Engineer: The surface our antibody Fv covers is a short loop and its neighbouring helices on a DUF1878 domain-containing protein from Bacillaceae.

Target: MDSRQILDRIQLLEYHMRLLAEAVDKTEYELNKLLVKSNITEREAAEFFALCERMNKVMEEQKAEGFLHFHPLFQEFVSLLPSKLDSREVVTACLRQKVFVPLMTEFNKYL

Starting Fv: VH: QVQLQQSGAELVRPGTSVKISCKASGYGVDVEKIGWVKQRPGHGLEWIGDIDLDDGQTNYNEKFKGKATLTADTSSSTAYMQLSSLTSEDSAVYFCATYDETLKYWGQGTTLTVSS VL: DIQMTQSSSSFSVSLGDRTTITCKASEDVNGYVAWFQQKPGNAPRLLISGASTLETGVPSRFSGSGSGKDYTLSITSLQTEDVATYYCQQEIKLPLTFGGGTKLEIK

Predicted structure:
């Protein structure tokens, strides 16, 4: 594949991405929009989702033990969050997209 | 600013039940939760549980499950604690307090004496 | 349950002196500690929440500090009205638990 063919494919993909972005902008998929805006790779996204699932499980175990505050868990979340992602933006986007709602509702208290 | 008024002292016999009231009042007050605390000489302060005045949701200290029952009347901003199957170990001063992460405004206390 | 231990049951202190009252938790409470003052025949009075936040109307001679498992209440110029029993209480985990109390007396 020569350099011209590669450039033409990139330009086509860029055009199609602009069309899809226009359609997506009208949706409530705020986390997906944030991941795209922040150039999050598929691997980084998988690590982020695994982090959120682990944090939620720990939070539910702590609630069952009677804990009333989750600031240490939030601090751990922030420390492990990919540097491309801002914790305030992530929490807000998750709540708007309605993903990890119990976890992000708690973390919202510590922003 | 917030005032909690508890019902008066009770002298009762073993094996009976008693119901203590705690009425919240005060200008600009939106009391959401009431906590209950037991105090006996030599036993310090023990948290019994709390109740949400809006939805009636409760938390109990496991030590007091089966002994204490917390209820609320939202329309009157009044919390109630019923103590059942009374013994001499239930003789104490019982306090209610507003609870918003901290036990902040306390009632005057209700002295319960269980005497044979 | 989290145990709150006040190692001294009583102190005798001269008027105008500084005193401190200590409280140790059985596990880390992350600054979620309250301090109460109780005089005979009265309900407890909240002095300090969150380890160091002074409640409105509490004299500034009272202060709280600490972290982890170890917390202190300080009184810097003891007054006669400060004669009372002082309780710590953890706020982090149900059941809420209190220290055994420290009685403060004047020499």

How do they meet?

Analyst: Every structure and binding effect here is inferred by computation, not measured. Binder residues are marked HC or LC for heavy or light chain, and numbered sequentially along each. LC CDR3 lies along the target loop, with LC I92 and LC L94 hydrogen bonding backbone to backbone with target L68 and G66, respectively.

Engineer: We begin with LC N30W, in CDR1, where the asparagine only grazes target P72. What happens?

Analyst: The modelled interface improves, and this becomes the parent sequence, the running best on which later rounds build. Tryptophan rests against target P72 and Q75, so its broad ring probably covers helical surface that asparagine hardly reaches.

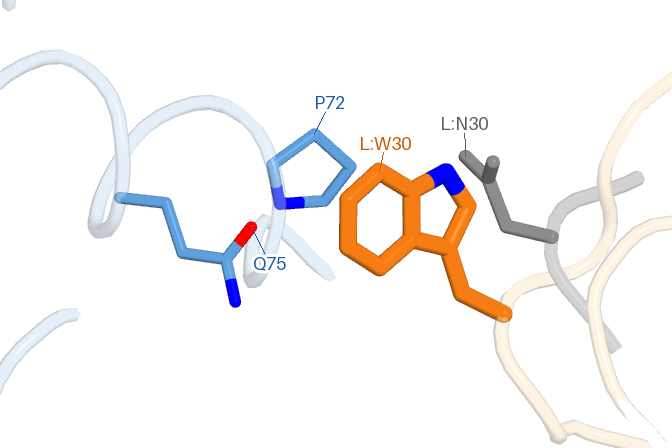
LC N30W beside target P72 and Q75, with the old side chain gray, the new one orange and target residues blue. Dashes in these pictures mark polar contacts in a single prediction; the description keeps to bonds found in a majority of the models.

Engineer: What about LC I92R? The isoleucine now lies against target F67 and H69.

Analyst: It ranks worse, so isoleucine stays. Arginine keeps the target F67 contact and L68 backbone bond, but trades packing on H69 for a hydrogen bond to its backbone. That may not repay the cost of partly burying a charge.

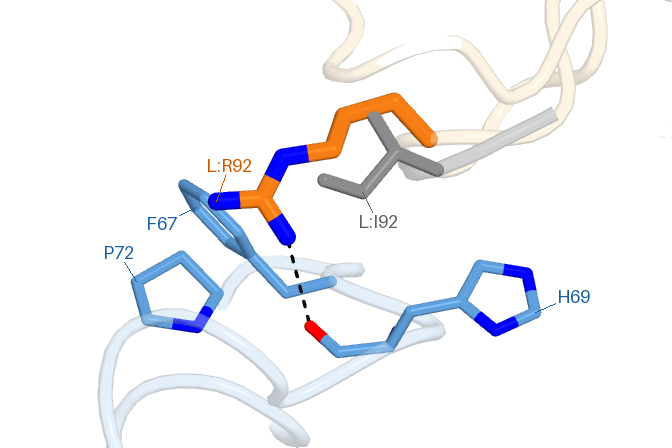
LC I92R with target F67, H69 and P72.

Engineer: LC Y32, in CDR1, leans on target H69. How does LC Y32L fare?

Analyst: It scores far below the parent sequence and is dropped. No reliable binding arrangement emerges, so there are no new contacts to interpret. Perhaps an aliphatic side chain is a poor partner for that histidine.

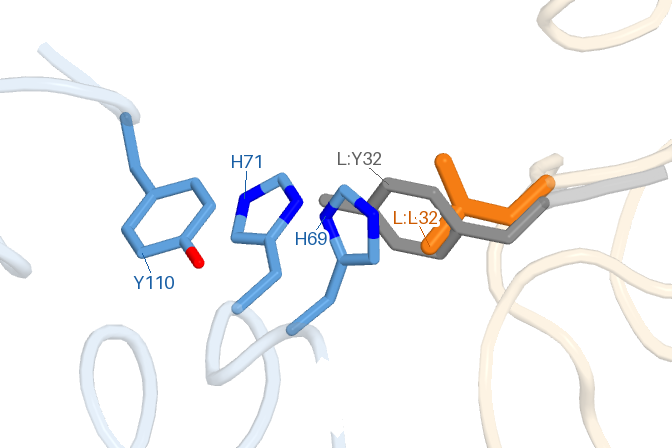
LC Y32L with target H69, H71 and Y110.

Engineer: And LC L94Y, where leucine touches target G66 and L68?

Analyst: The ranking hardly moves, and leucine stays. Tyrosine makes the same contacts, though LC I92 loses touch with target H69. The bond to target G66 uses the backbone, which may explain the tolerance.

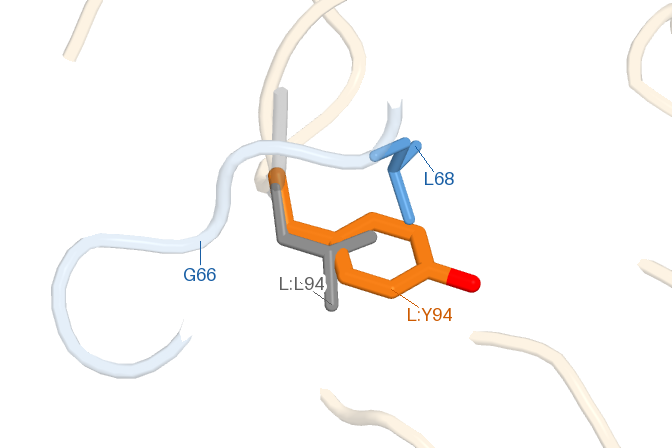
LC L94Y with target G66 and L68.

Engineer: LC I92L moves the branch in the side chain touching target F67 and H69. Does that matter?

Analyst: It scores level with the parent sequence, which stands. Leucine retains target F67 and the L68 backbone bond while losing H69, suggesting that isoleucine's contact with the histidine contributes little.

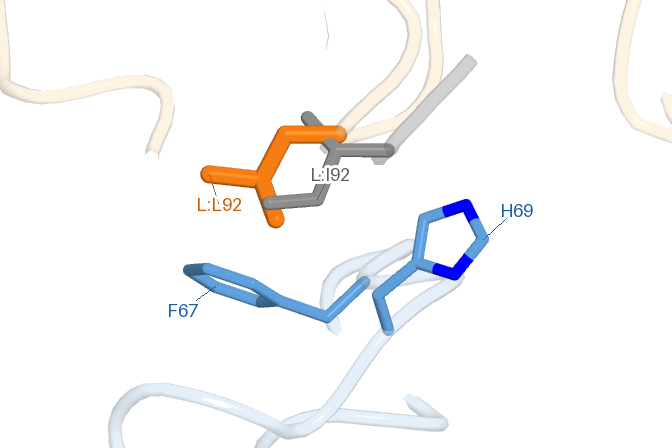
LC I92L with target F67 and H69.

Engineer: In HC CDR3, the glutamate at 101 rests against target H69. What does HC E101D do?

Analyst: Predicted binding is essentially unchanged, so glutamate remains. Aspartate still reaches target H69, apparently making the extra length unnecessary for this contact.

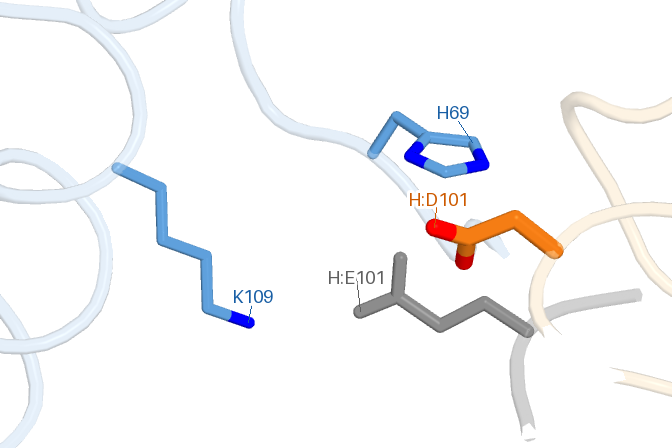
HC E101D with target H69 and K109.

Engineer: How about LC W30H, replacing the tryptophan over target P72 and Q75?

Analyst: The two rank about equally, and tryptophan is kept. Histidine covers target P72 but not Q75, and LC I92 slips off target H69. A ring against the proline may be what counts.

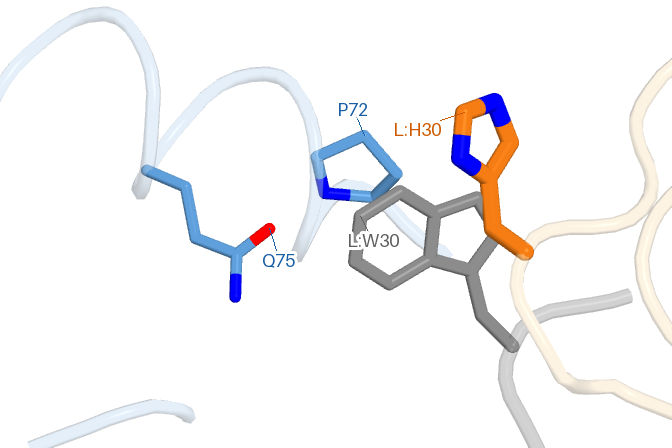
LC W30H with target P72 and Q75.

Engineer: LC Y32D puts an acid in place of the tyrosine against target H69. What follows?

Analyst: This substitution is predicted to boost binding and joins the parent sequence. Aspartate touches and hydrogen bonds with target H69 and H71, probably because a short carboxylate suits the histidines' ring NH groups. Nearby, HC E101 exchanges packing on target H69 for a hydrogen bond and gains a salt bridge to target K109. LC W30 reaches target H71, while LC I92 loses its packing on target F67 and H69. The benefit may involve this whole rearrangement.

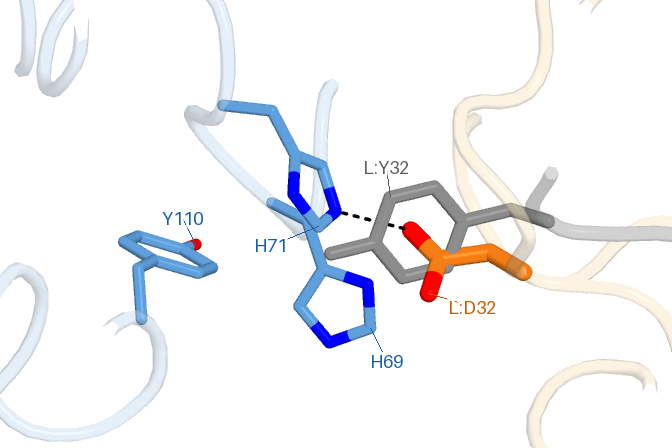
LC Y32D with target H69, H71 and Y110.

Engineer: HC Y99, in CDR3, only brushes target L68. What comes of HC Y99F?

Analyst: There is no clear change in rank, and tyrosine stays. Phenylalanine is just as marginal against target L68, so the hydroxyl seems unimportant. A backbone hydrogen bond from LC E91 to target H69 appears, without evident benefit.

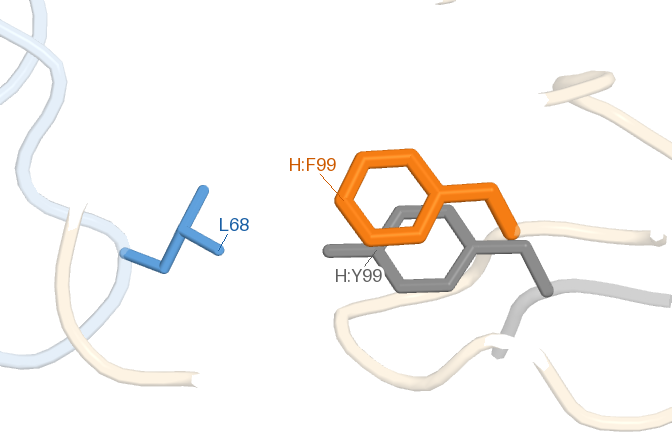
HC Y99F with target L68.

Engineer: This round is LC D32V, replacing the aspartate bonded to target H69 and H71. Where does it land?

Analyst: The modelled interface deteriorates sharply, so aspartate is retained. Valine touches only target H69 and its side chain cannot hydrogen bond. HC E101 also loses its bonds to target H69 and K109, and LC W30 loses target H71. Together with the leucine result, this suggests the site wants a polar group, which both tyrosine and aspartate carry.

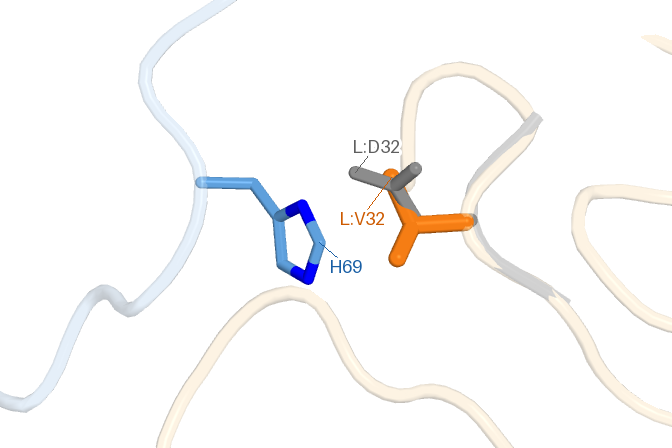
LC D32V with target H69, the old binder laid onto the new pose.

Engineer: LC K93 lies along target G66 and F67. What about LC K93Q?

Analyst: It is predicted to diminish binding and is set aside. Glutamine keeps those contacts and even adds a hydrogen bond to the backbone of target E65, so the contacts don't explain the decline. Lysine's charge or long hydrocarbon stem might matter.

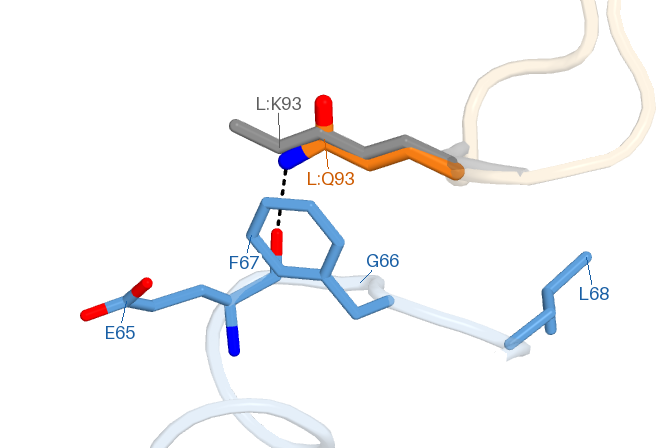
LC K93Q with target E65, G66, F67 and L68.

Engineer: LC I92 currently makes just its backbone bond with target L68. How does LC I92Y compare?

Analyst: It scores above the parent sequence and is carried forward. Tyrosine keeps that bond and settles against target F67, H69 and H71. Its flat ring plausibly fits these aromatic neighbours, which isoleucine no longer engages. Elsewhere, LC E91 gains a backbone hydrogen bond to target H69, and LC K93 loses contact with target G66.

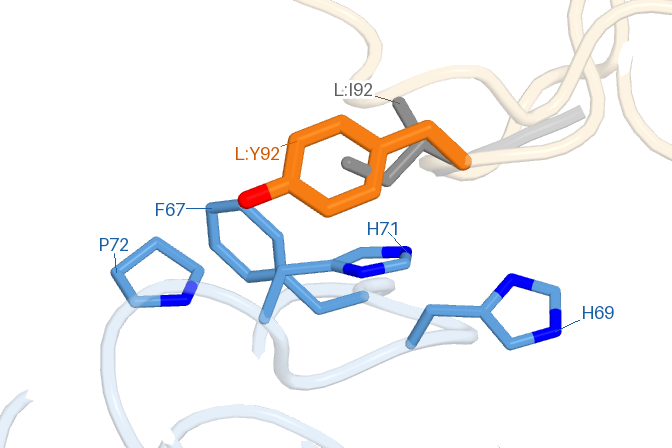
LC I92Y with target F67, H69, H71 and P72.

Engineer: HC E101 now hydrogen bonds to target H69 and lies against target K109 in a salt bridge. What does HC E101D do in this setting?

Analyst: It ranks about the same, and glutamate stays. Aspartate preserves only the salt bridge, which suggests that the charge pairing matters more than the other contacts.

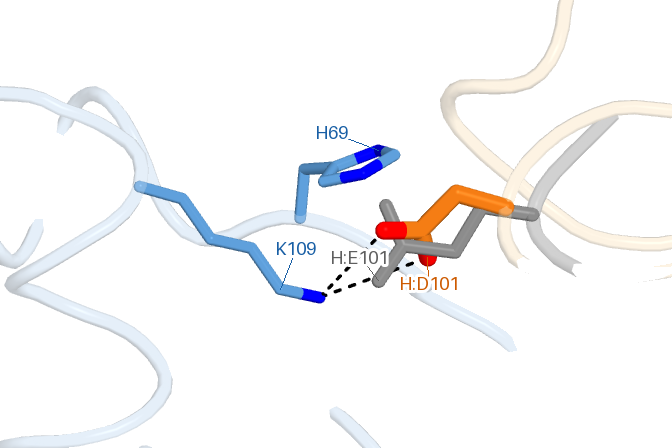
HC E101D with target H69 and K109.

Engineer: And LC K93N, with lysine now touching only target F67?

Analyst: That ranks worse and is discarded. Asparagine also touches target F67, so again the contacts offer no explanation. As with glutamine, a polar amide may be a poorer neighbour for the phenyl ring than lysine's stem.

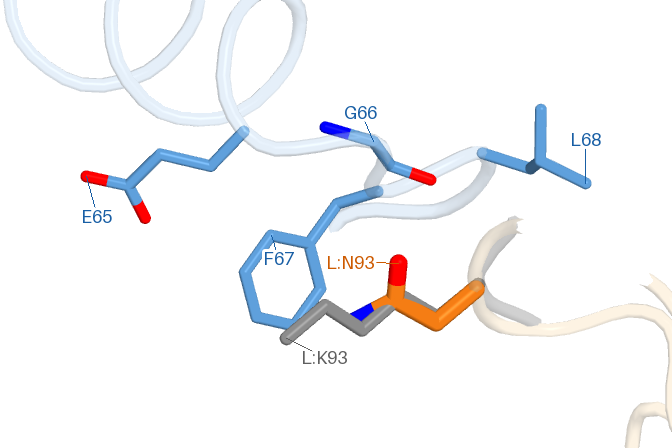
LC K93N with target E65, G66, F67 and L68.

Engineer: LC K93L replaces that same lysine against target F67. What is the result?

Analyst: The modelled interface holds steady, and the parent sequence keeps lysine. Leucine contacts target G66 and F67. The positive charge therefore looks dispensable, and nonpolar surface is the likelier feature separating lysine and leucine from the amides.

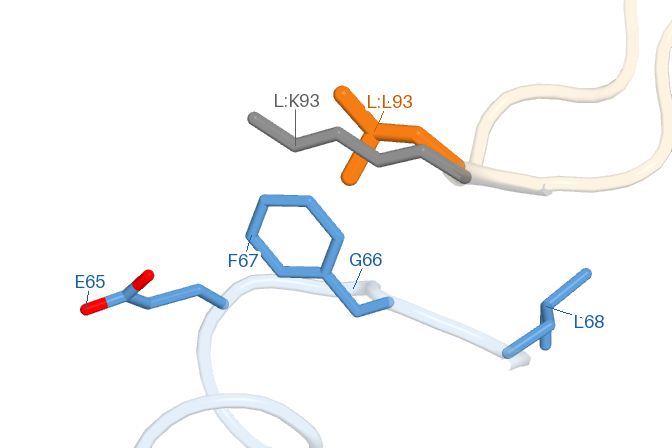
LC K93L with target E65, G66, F67 and L68.

Engineer: LC W30 spans target H71, P72 and Q75. How does LC W30Y do?

Analyst: It scores on a par with tryptophan, which remains. Tyrosine covers target H71 and P72 but misses Q75. Like histidine, it suggests that a smaller ring is enough.

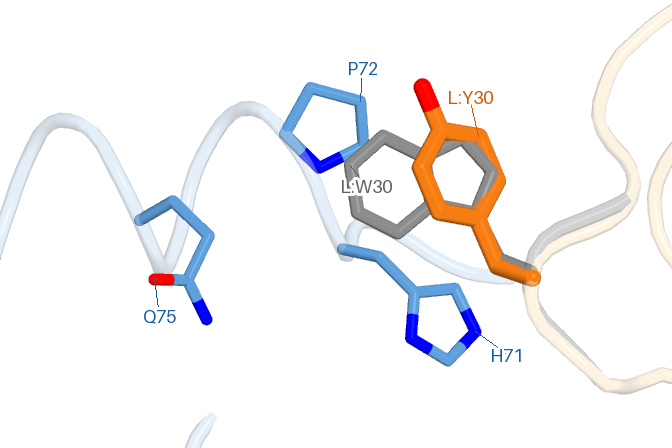
LC W30Y with target H71, P72 and Q75.

Engineer: What about HC Y99R, at the tyrosine that skims target L68?

Analyst: Predicted binding is much the same, so the substitution isn't adopted. Arginine also scarcely reaches target L68. This position probably sits too far out for either a ring or a charge to count.

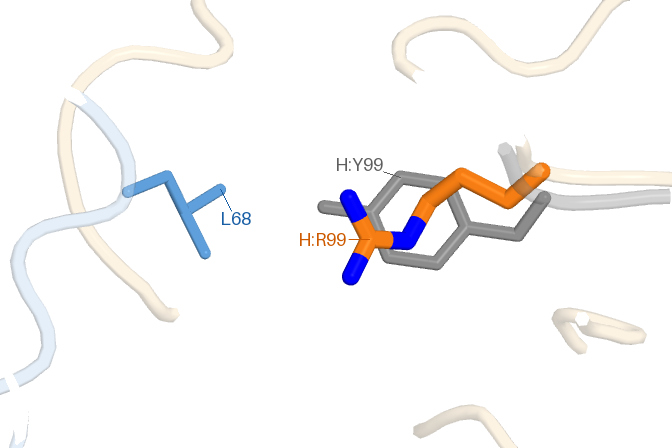
HC Y99R with target L68.

Engineer: Which design is best overall?

Analyst: The one carrying LC N30W/Y32D/I92Y, with HC unchanged. It ranks far better than the starting design, though its predicted interface is only moderately confident.

Final Fv: VH: QVQLQQSGAELVRPGTSVKISCKASGYGVDVEKIGWVKQRPGHGLEWIGDIDLDDGQTNYNEKFKGKATLTADTSSSTAYMQLSSLTSEDSAVYFCATYDETLKYWGQGTTLTVSS VL: DIQMTQSSSSFSVSLGDRTTITCKASEDVWGDVAWFQQKPGNAPRLLISGASTLETGVPSRFSGSGSGKDYTLSITSLQTEDVATYYCQQEYKLPLTFGGGTKLEIK

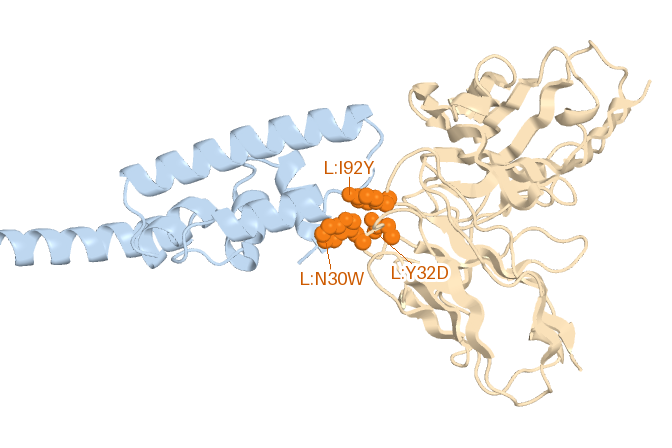
The whole final complex, with the target pale blue, the binder pale orange and the LC N30W/Y32D/I92Y side chains as orange spheres.

Engineer: So what does this target want from a binder?

Analyst: The predictions favor an LC CDR3 backbone paired with target G66 and L68, surrounded by side chains that suit the target's rings. That means aspartate at LC 32 to hydrogen bond with target H69 and H71, tyrosine at LC 92 against those histidines and target F67, and an aromatic residue at LC 30 over target P72, where tryptophan, histidine and tyrosine perform similarly.

They also favor hydrocarbon surface at LC 93, from lysine or leucine. Either acid at HC 101 can pair with target K109, LC 94 accepts leucine or tyrosine, and HC 99 is indifferent to the substitutions tried. They argue most strongly against leucine or valine at LC 32, and also against arginine at LC 92 and amides at LC 93. An added hydrogen bond alone is no assurance of better predicted binding.